# Nanobody variants against ribosomal protein bS20

One arginine stands out at this site: it sits on a helix of the target, and the starting nanobody approaches it with both hydrophobic and acidic side chains. The target is small ribosomal subunit protein bS20 from Cycloclasticus, and the binder is a 124-residue VHH. All structures and binding outcomes here are computational predictions, with nothing measured at the bench.

Target sequence: MANSAQALKRAKQSEQNRQLNMAARTRLRTKIKRVVYSAEEGNAEVTEAAYHEAVPYIDGAVTKGIIHKNKAARLKSRLNARIVKLKQA

Starting nanobody: QVQLVESGGGLVQPGGSLRLSCAASGFSIEFYNMGWFRQDPGKEREFVAALDWITDSAAYADSVKGRFTISRDNAKNTLYLQMNNPKPEDTAVYYCARELDDSDDYGDEDYGYWGQGTQVTVSS

This is the structural model for those sequences.
């Protein structure tokens, strides 16, 4: 009885965490894609604003275990490089 | 302009190995879900493998699990499919694909950019 009740509680908590992580993953995707799309359109000011908005979601994804910290660092570096390139053109 | 160019196909013996490559240009594969599909003549295109760019997790068709591995090299902007222990049933034209901008799934409806394909033939 106690093992069955504990197993059910863990299963419910696991599904709730999966749904929260899926939503966080989807929001992260949206924030990063806004940076990528605006950079492809060539709008440096819009791209920089989108990047600043995306940074807390990238960092939050590490805390939530969605991505590793090394991936977060690479994402920020690659996105910032696109802003730098836009300003030089 | 988005372009995908597959290479590395050819004749392979059962139990051998083959690595397919997909050179991408016009976009960074780092920010897009990518996949491999295959097609026999006269049949619909079949899902083989996909790579989630956010989580770096891979999905595989049941028929290739444990034998094929999808991977990428973001610095080379290249997607790979390592085909180990191929079977005659794996004979097909293999296509590299990139997701549509608004898609977040792995079905062939969710991919909008395709290469020309590379033939893989597994001797019987």
């Amino acid at each position: 009885m106690a093992n069955s009740a504990q197993a059910l509680k863990r299963a419910k908590q696991s599904e709730q965490n999966r749904q929260l992580n899926m939503a966080a993953r989807t929001r992260l995707r949206t924030k990063i894609k806004r940076v990528v799309y605006s950079a492809e359109e060539g709008n440096a000011e819009v791209t920089e604003a989108a990047y600043h908005e995306a940074v807390p979601y990238i960092d939050g994804a590490v805390t939530k275990g969605i991505i590793h910290k090394n991936k977060a660092a690479r994402l920020k570096s690659r996105l910032n490089a696109r802003i730098v390139k836009l300003k030089q053109a | 302009q988005v372009q995908l160019v597959e290479s590395g196909g050819g004749l392979v013996q059962p139990g051998g190995s083959l690595r397919l490559s997909c050179a991408a240009s016009g976009f960074s594969i780092e920010f897009y879900n990518m996949g491999w599909f295959r097609q026999d003549p006269g049949k619909e295109r079949e899902f083989v493998a996909a790579l989630d760019w956010i989580t770096d997790s891979a999905a595989y068709a049941d028929s290739v699990k444990g034998r094929f591995t999808i991977s990428r090299d973001n610095a080379k902007n290249t997607l790979y499919l390592q085909m180990n222990n191929p079977k005659p049933e794996d004979t097909a034209v293999y296509y590299c694909a990139r997701e549509l901008d608004d898609s977040d799934d792995y079905g062939d409806e969710d991919y909008g950019y395709w290469g020309q394909g590379t033939q893989v033939t597994v001797s019987s």

Residues are numbered sequentially along each chain, not by an antibody scheme. The arginine is target R29, part of a largely helical surface where basic residues surround hydrophobic ones such as L28, I32, V36 and L79.

In the starting model, the binder's F31 in CDR1 and W53 and I54 in CDR2 lie against those hydrophobic residues and the nearby basic side chains. Around them, binder E30, D52, D56, E99 and D104 form salt bridges with the target's arginines and lysines.

## 1. W53E/S103L

Combining W53E in CDR2 with S103L in CDR3 makes a far poorer predicted binder than the starting design. Binder W53 normally rests against target R29, I32 and K33, with a backbone hydrogen bond to target K71, while binder S103 has a backbone hydrogen bond to target R29. The variant has no reliable pose.

Glutamate might seem suited to such basic neighbours, but it cannot cover an isoleucine and the aliphatic stems of arginine and lysine as an indole ring does. That is a plausible cause, although the two edits are not tested apart. Neither is kept.

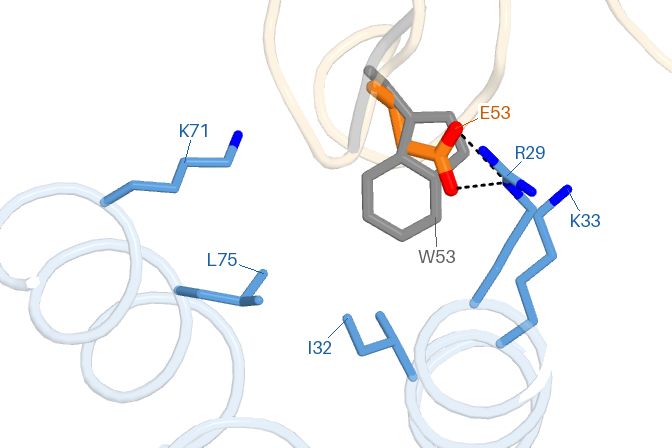
W53E beside target R29, I32, K33, K71 and L75, with the old side chain in gray, the new one in orange and target residues in blue. In every panel, a dashed line is a polar contact in that particular model; the discussion ignores those that don't recur across predictions.

## 2. I54L

With I54L in CDR2, computed binding goes up. The binder's isoleucine lies against target R25, L28 and R29. Leucine keeps those neighbours and also reaches I67 in a target loop, though the backbone hydrogen bond to target K71 disappears.

The pose shifts as well. Binder D52 moves its salt bridge from target R25 to R29, binder E99 lets go of R29, and binder Y106 settles against target T26. Leucine branches one carbon farther from the backbone than isoleucine, which may let it fill this hydrophobic patch better. I54L is carried forward as the best design so far.

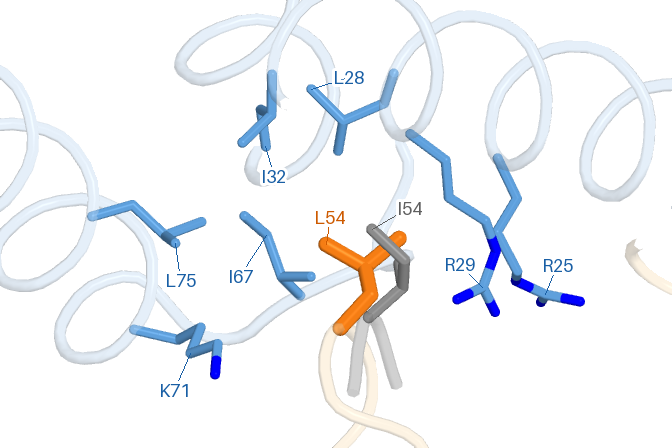
I54L among target R25, L28, R29, I32, I67, K71 and L75.

## 3. L54D/D56F

The CDR2 pair L54D/D56F sends predicted affinity far lower. In the best design so far, binder L54 covers the patch around target L28 and I67, and binder D56 pairs with target K71. No dependable arrangement emerges for the variant.

The edits put a charge against hydrophobic side chains and an uncharged ring where a lysine had an acidic partner. Either mismatch could account for the drop, and both edits are discarded.

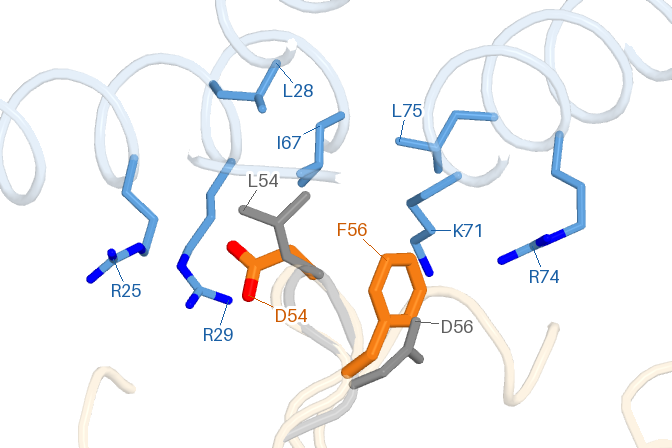
L54D/D56F laid onto the earlier design's pose, near target R25, L28, R29, I67, K71, R74 and L75.

## 4. L54Y

L54Y alone is expected to hurt binding severely. The leucine's contacts with target R25, L28, R29 and I67 give way to a complex that cannot be modelled with confidence. Tyrosine is longer, rigid and tipped with a hydroxyl, so the likely reading is that this space suits a compact aliphatic group better than an aromatic ring. Leucine stays.

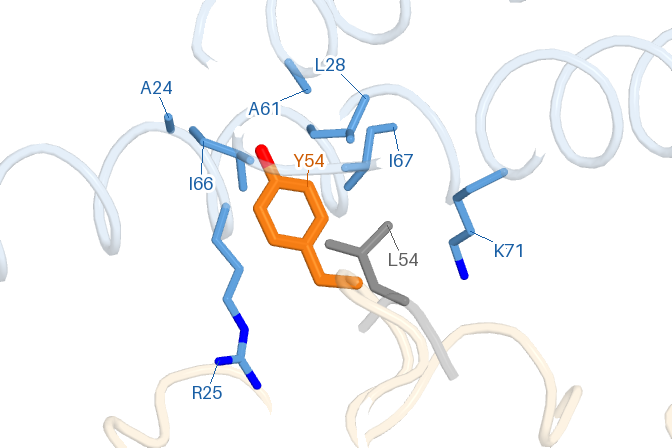
L54Y with target A24, R25, L28, A61, I66, I67 and K71.

## 5. D52W/S103Y

When D52W in CDR2 joins S103Y in CDR3, computed binding goes down steeply. Binder D52 supplies a salt bridge to target R29, whereas binder S103 has no stable contact in the best design so far. The variant's placement is too uncertain to describe. Replacing the arginine's acidic partner with a bulky ring is the more obvious suspect, but the tyrosine may contribute. Both are dropped.

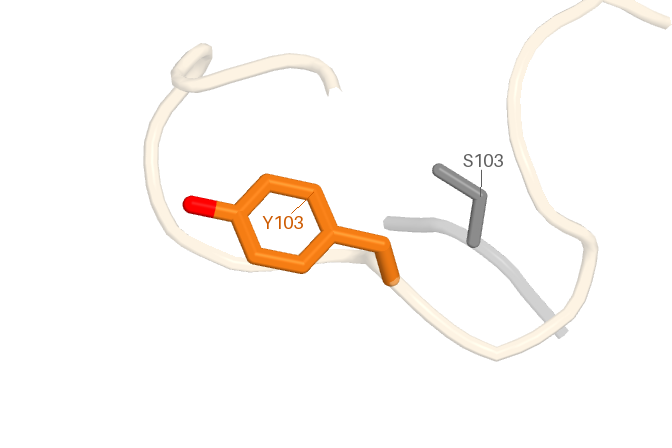
S103Y, with no target residue close enough to be drawn.

## 6. L54V/Y106H

L54V in CDR2 together with Y106H in CDR3 gives a poorer predicted binder. Valine still touches target R25, L28 and R29 and restores the backbone hydrogen bond to K71, but it no longer reaches I67. Histidine loses the tyrosine's packing against target T26 and R29 and its hydrogen bond to T30.

Elsewhere, binder D52 returns to target R25 and binder E99 regains R29, much as in the starting design. Binder D101 gains contact with target Y37, and binder S28 loses its hydrogen bond to target R82. Valine branches close to the backbone, as isoleucine does, which may explain the reversion, though its effect is not isolated. The variant is set aside.

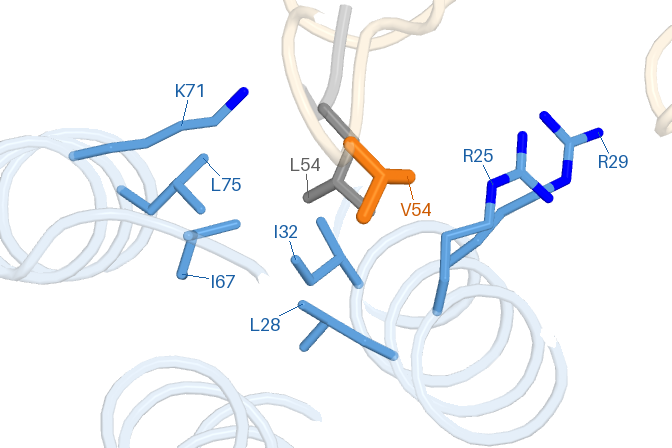
L54V among target R25, L28, R29, I32, I67, K71 and L75.

## 7. Y106F

Y106F in CDR3 leaves predicted affinity about where it was. Phenylalanine holds none of the tyrosine's contacts with target T26, R29 and T30, while binder D101 picks up packing against target Y37. Those tyrosine contacts appear dispensable, which points toward valine as the cost in variant 6 without proving it. The edit is not retained.

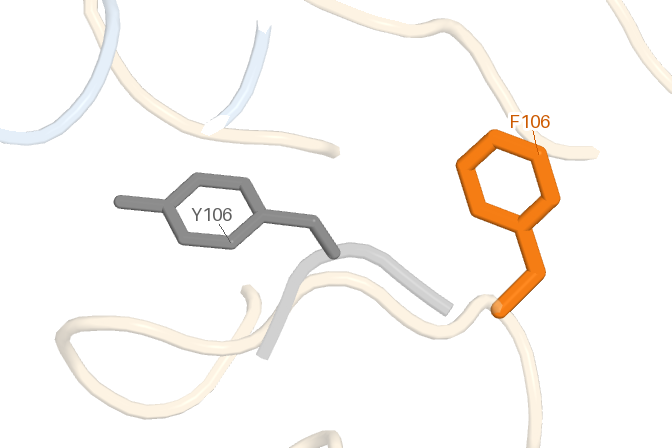
Y106F with the old binder laid onto the new pose, and no target residue near enough to be drawn.

## 8. D52Y

On its own, D52Y in CDR2 yields a much poorer predicted binder. The salt bridge to target R29 is gone, and tyrosine finds no lasting partner. The pose shifts and binder L54 loses target I67. Binder E99, S103 and D105 all gain contacts with target R29, evidently without making up the loss.

Together with variant 5, this suggests that position 52 favors a small acid over a large aromatic residue, whether for charge, size or both. Aspartate remains.

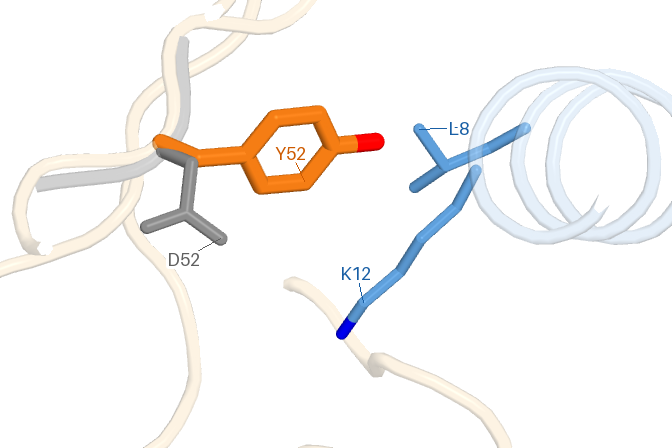
D52Y with the old binder laid onto the new pose, and target L8 and K12 drawn.

## 9. E30I

Predicted affinity is far lower with E30I in CDR1. The binder's glutamate both lies along target R78 and forms a salt bridge with it. Isoleucine instead touches target R25, in a different pose of the nanobody. It can offer packing but no countercharge, so the acid probably helps fix CDR1 at the R78 end of the site. E30 is kept.

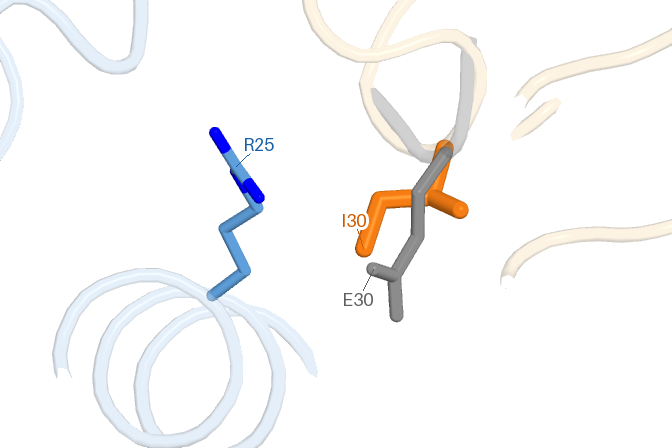
E30I with the old binder laid onto the new pose, next to target R25.

## 10. S28H/D110N

S28H in CDR1 and D110N in CDR3 together make a better predicted binder. At binder position 28, a hydrogen bond to target R82 gives way to packing against the same arginine. Position 110 has no consistent target contact before or after. Binder F31 loses contact with target R82, and binder Y106 with target T26.

A histidine ring offers an arginine more surface than serine does, which could explain the gain. Removing a charge at 110 might also act indirectly, so neither edit can take sole credit. Both join I54L in the best design so far.

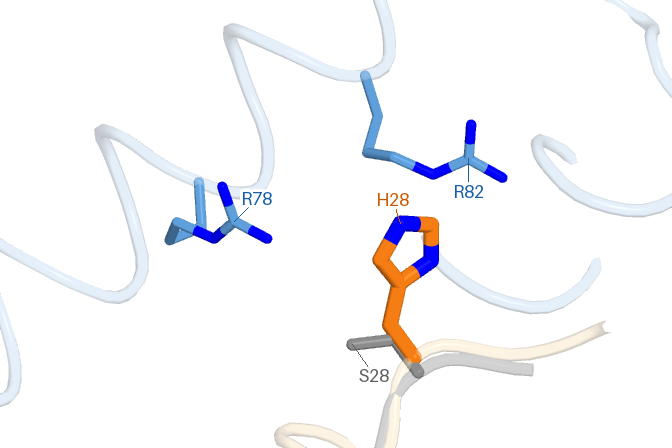
S28H beside target R78 and R82.

## 11. D102N

Computed binding is essentially unchanged by D102N in CDR3. The aspartate has no persistent contact, and asparagine only grazes target Y37. An unpaired charge here seems to add little, even facing a basic target. The edit is not adopted.

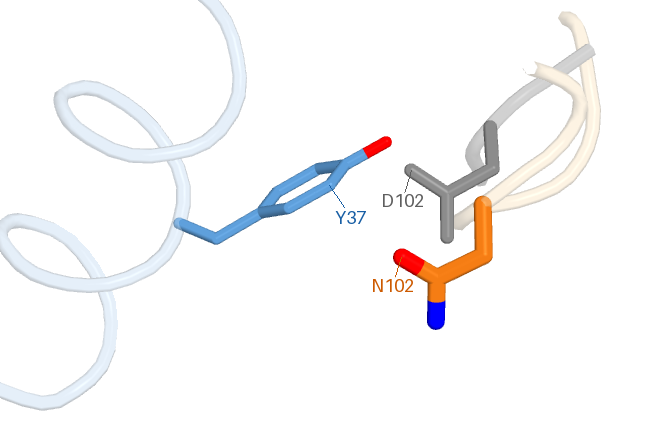
D102N with the old binder laid onto the new pose, near target Y37.

## 12. N33H/L54M

N33H in CDR1 combined with L54M in CDR2 is expected to hurt binding greatly. Binder N33 only brushes target R29, while binder L54 now sits against target L28, R29 and I67. The variant settles into no trustworthy pose. Histidine could crowd the arginine, or flexible methionine could fit the patch less snugly than leucine, and the pair cannot distinguish these explanations. Neither edit goes forward.

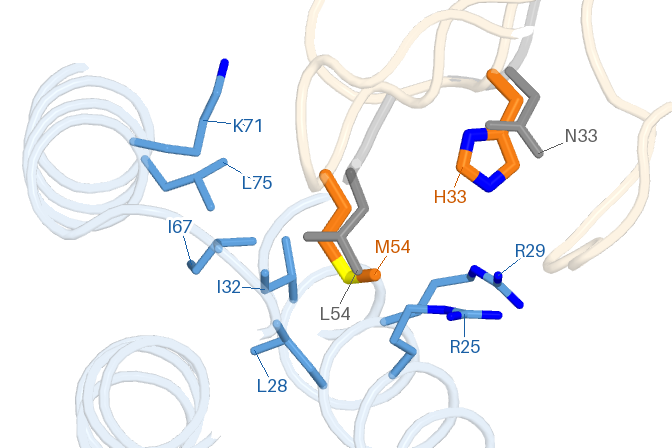
L54M/N33H with target R25, L28, R29, I32, I67, K71 and L75.

## 13. E99Q

E99Q in CDR3 is about as good a predicted binder as the best design so far. Glutamine gives up the salt bridge to target K33, but binder D102 steps in, pairing with target K33 and R29 and lying against R29. This acid-rich loop appears able to substitute one carboxylate for another, which may mask the loss. E99 stays in place.

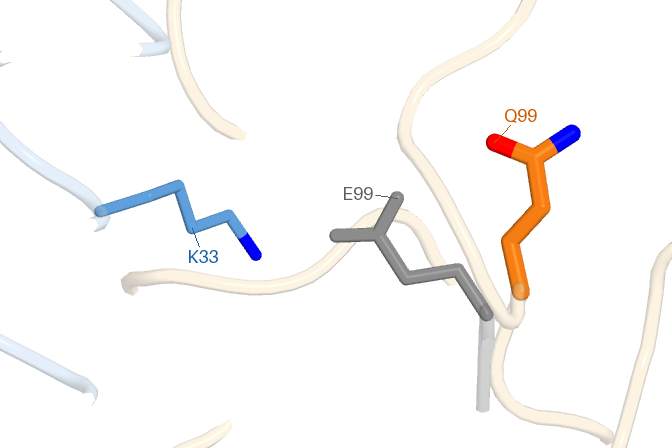
E99Q next to target K33.

## 14. D102S

D102S is expected neither to help nor to hurt appreciably. Like asparagine, serine makes only glancing contact with target Y37, where the aspartate had no steady partner. The charge at binder position 102 again looks optional, at least while binder E99 is present. The edit is left out.

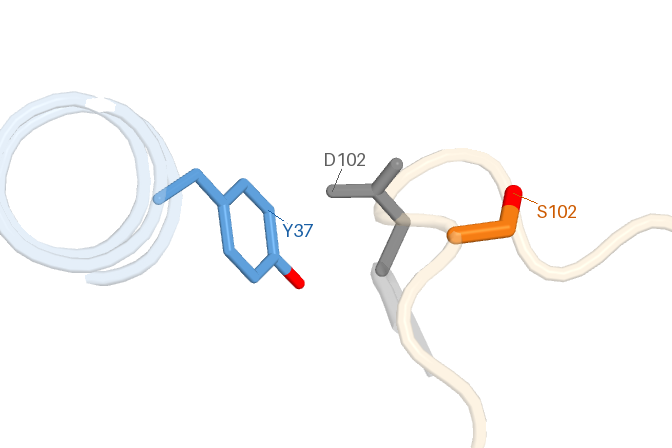
D102S near target Y37.

## 15. F31H/L54I

Pairing F31H in CDR1 with L54I in CDR2 drives computed binding far down. Binder F31 nestles among target I32, V36, L75 and L79, with a backbone hydrogen bond to target K33, and binder L54 covers target L28, R29 and I67. No credible pose is found for the variant.

Isoleucine is the less favorable residue in variant 2, but it does support a defined complex in the starting design. That casts suspicion on the smaller, more polar histidine in a hydrophobic pocket, although F31H is not tested alone. Both edits are rejected.

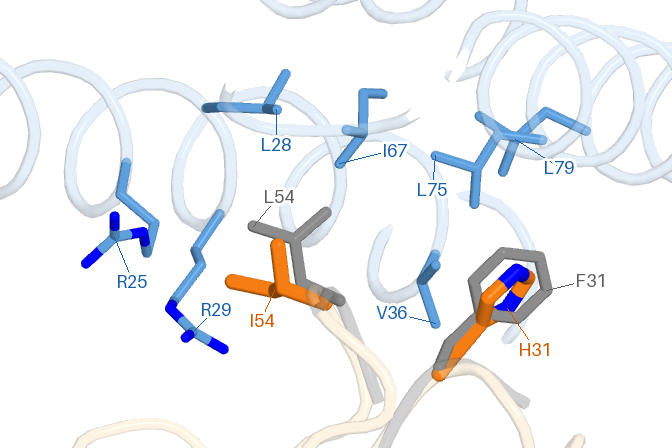
F31H/L54I laid onto the earlier design's pose, with target R25, L28, R29, V36, I67, L75 and L79.

## 16. D104S

With D104S in CDR3, predicted affinity holds roughly steady. Binder D104 forms salt bridges with target R25 and R29 in the starting design, but has no regular contact in the best design so far, and serine makes none either. There seems to be little left to lose here, and the edit is not taken up.

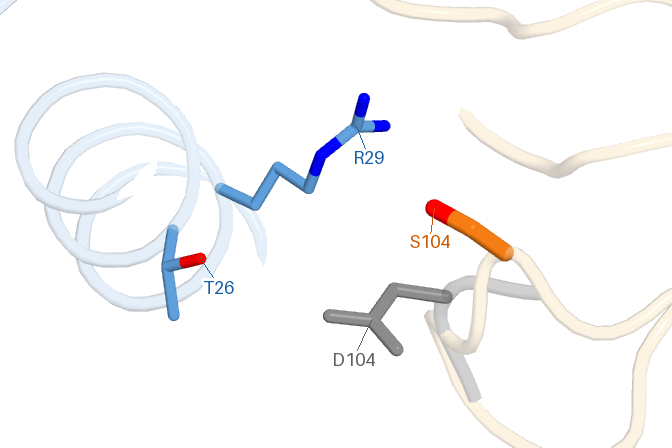
D104S with target T26 and R29.

## The resulting design

The best design overall is variant 10, carrying S28H/I54L/D110N. It is a far better predicted binder than the starting nanobody, and its interface is modelled with confidence.

Final sequence: QVQLVESGGGLVQPGGSLRLSCAASGFHIEFYNMGWFRQDPGKEREFVAALDWLTDSAAYADSVKGRFTISRDNAKNTLYLQMNNPKPEDTAVYYCARELDDSDDYGDENYGYWGQGTQVTVSS

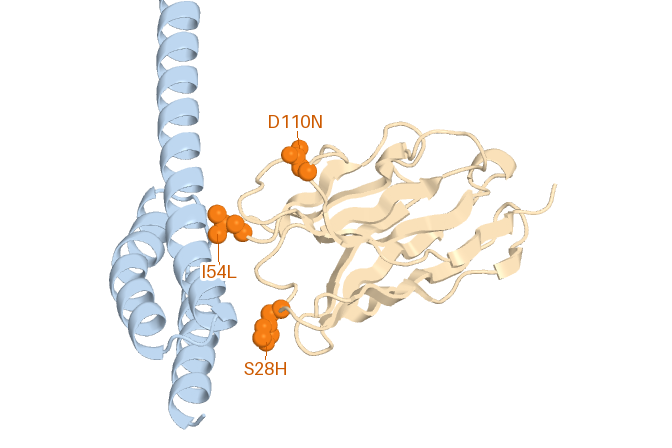
The whole final complex, with the target in pale blue, the binder in pale orange and side chains that differ from the start as orange spheres.

## What this target wants from a binder

The predictions favor a hydrophobic centre supplied by CDR1 and CDR2. Binder F31 fills the pocket of target I32, V36, L75 and L79, and binder W53 spans target R29, I32 and K33. Support for keeping both comes from their contacts and from paired edits. Position 54 has direct evidence: leucine, which reaches target I67, is preferred to isoleucine and strongly preferred to tyrosine.

Around that centre, the models favor well-placed acids, most clearly binder E30 against target R78 and binder D52 against target R29. Binder D56 pairs with target K71, though its contribution is not isolated. At the edge, binder Y32 lies on target V36 and Y37 and hydrogen-bonds to E40, while binder H28 rests on target R82 and is favored in combination with N110.

CDR3 looks more forgiving, since the conservative or small single substitutions tried at 99, 102, 104 and 106 barely move predicted affinity. The predictions argue against polar or charged replacements in the hydrophobic centre, large rings at 52 or 54, and removing the acids that face target R29 and R78.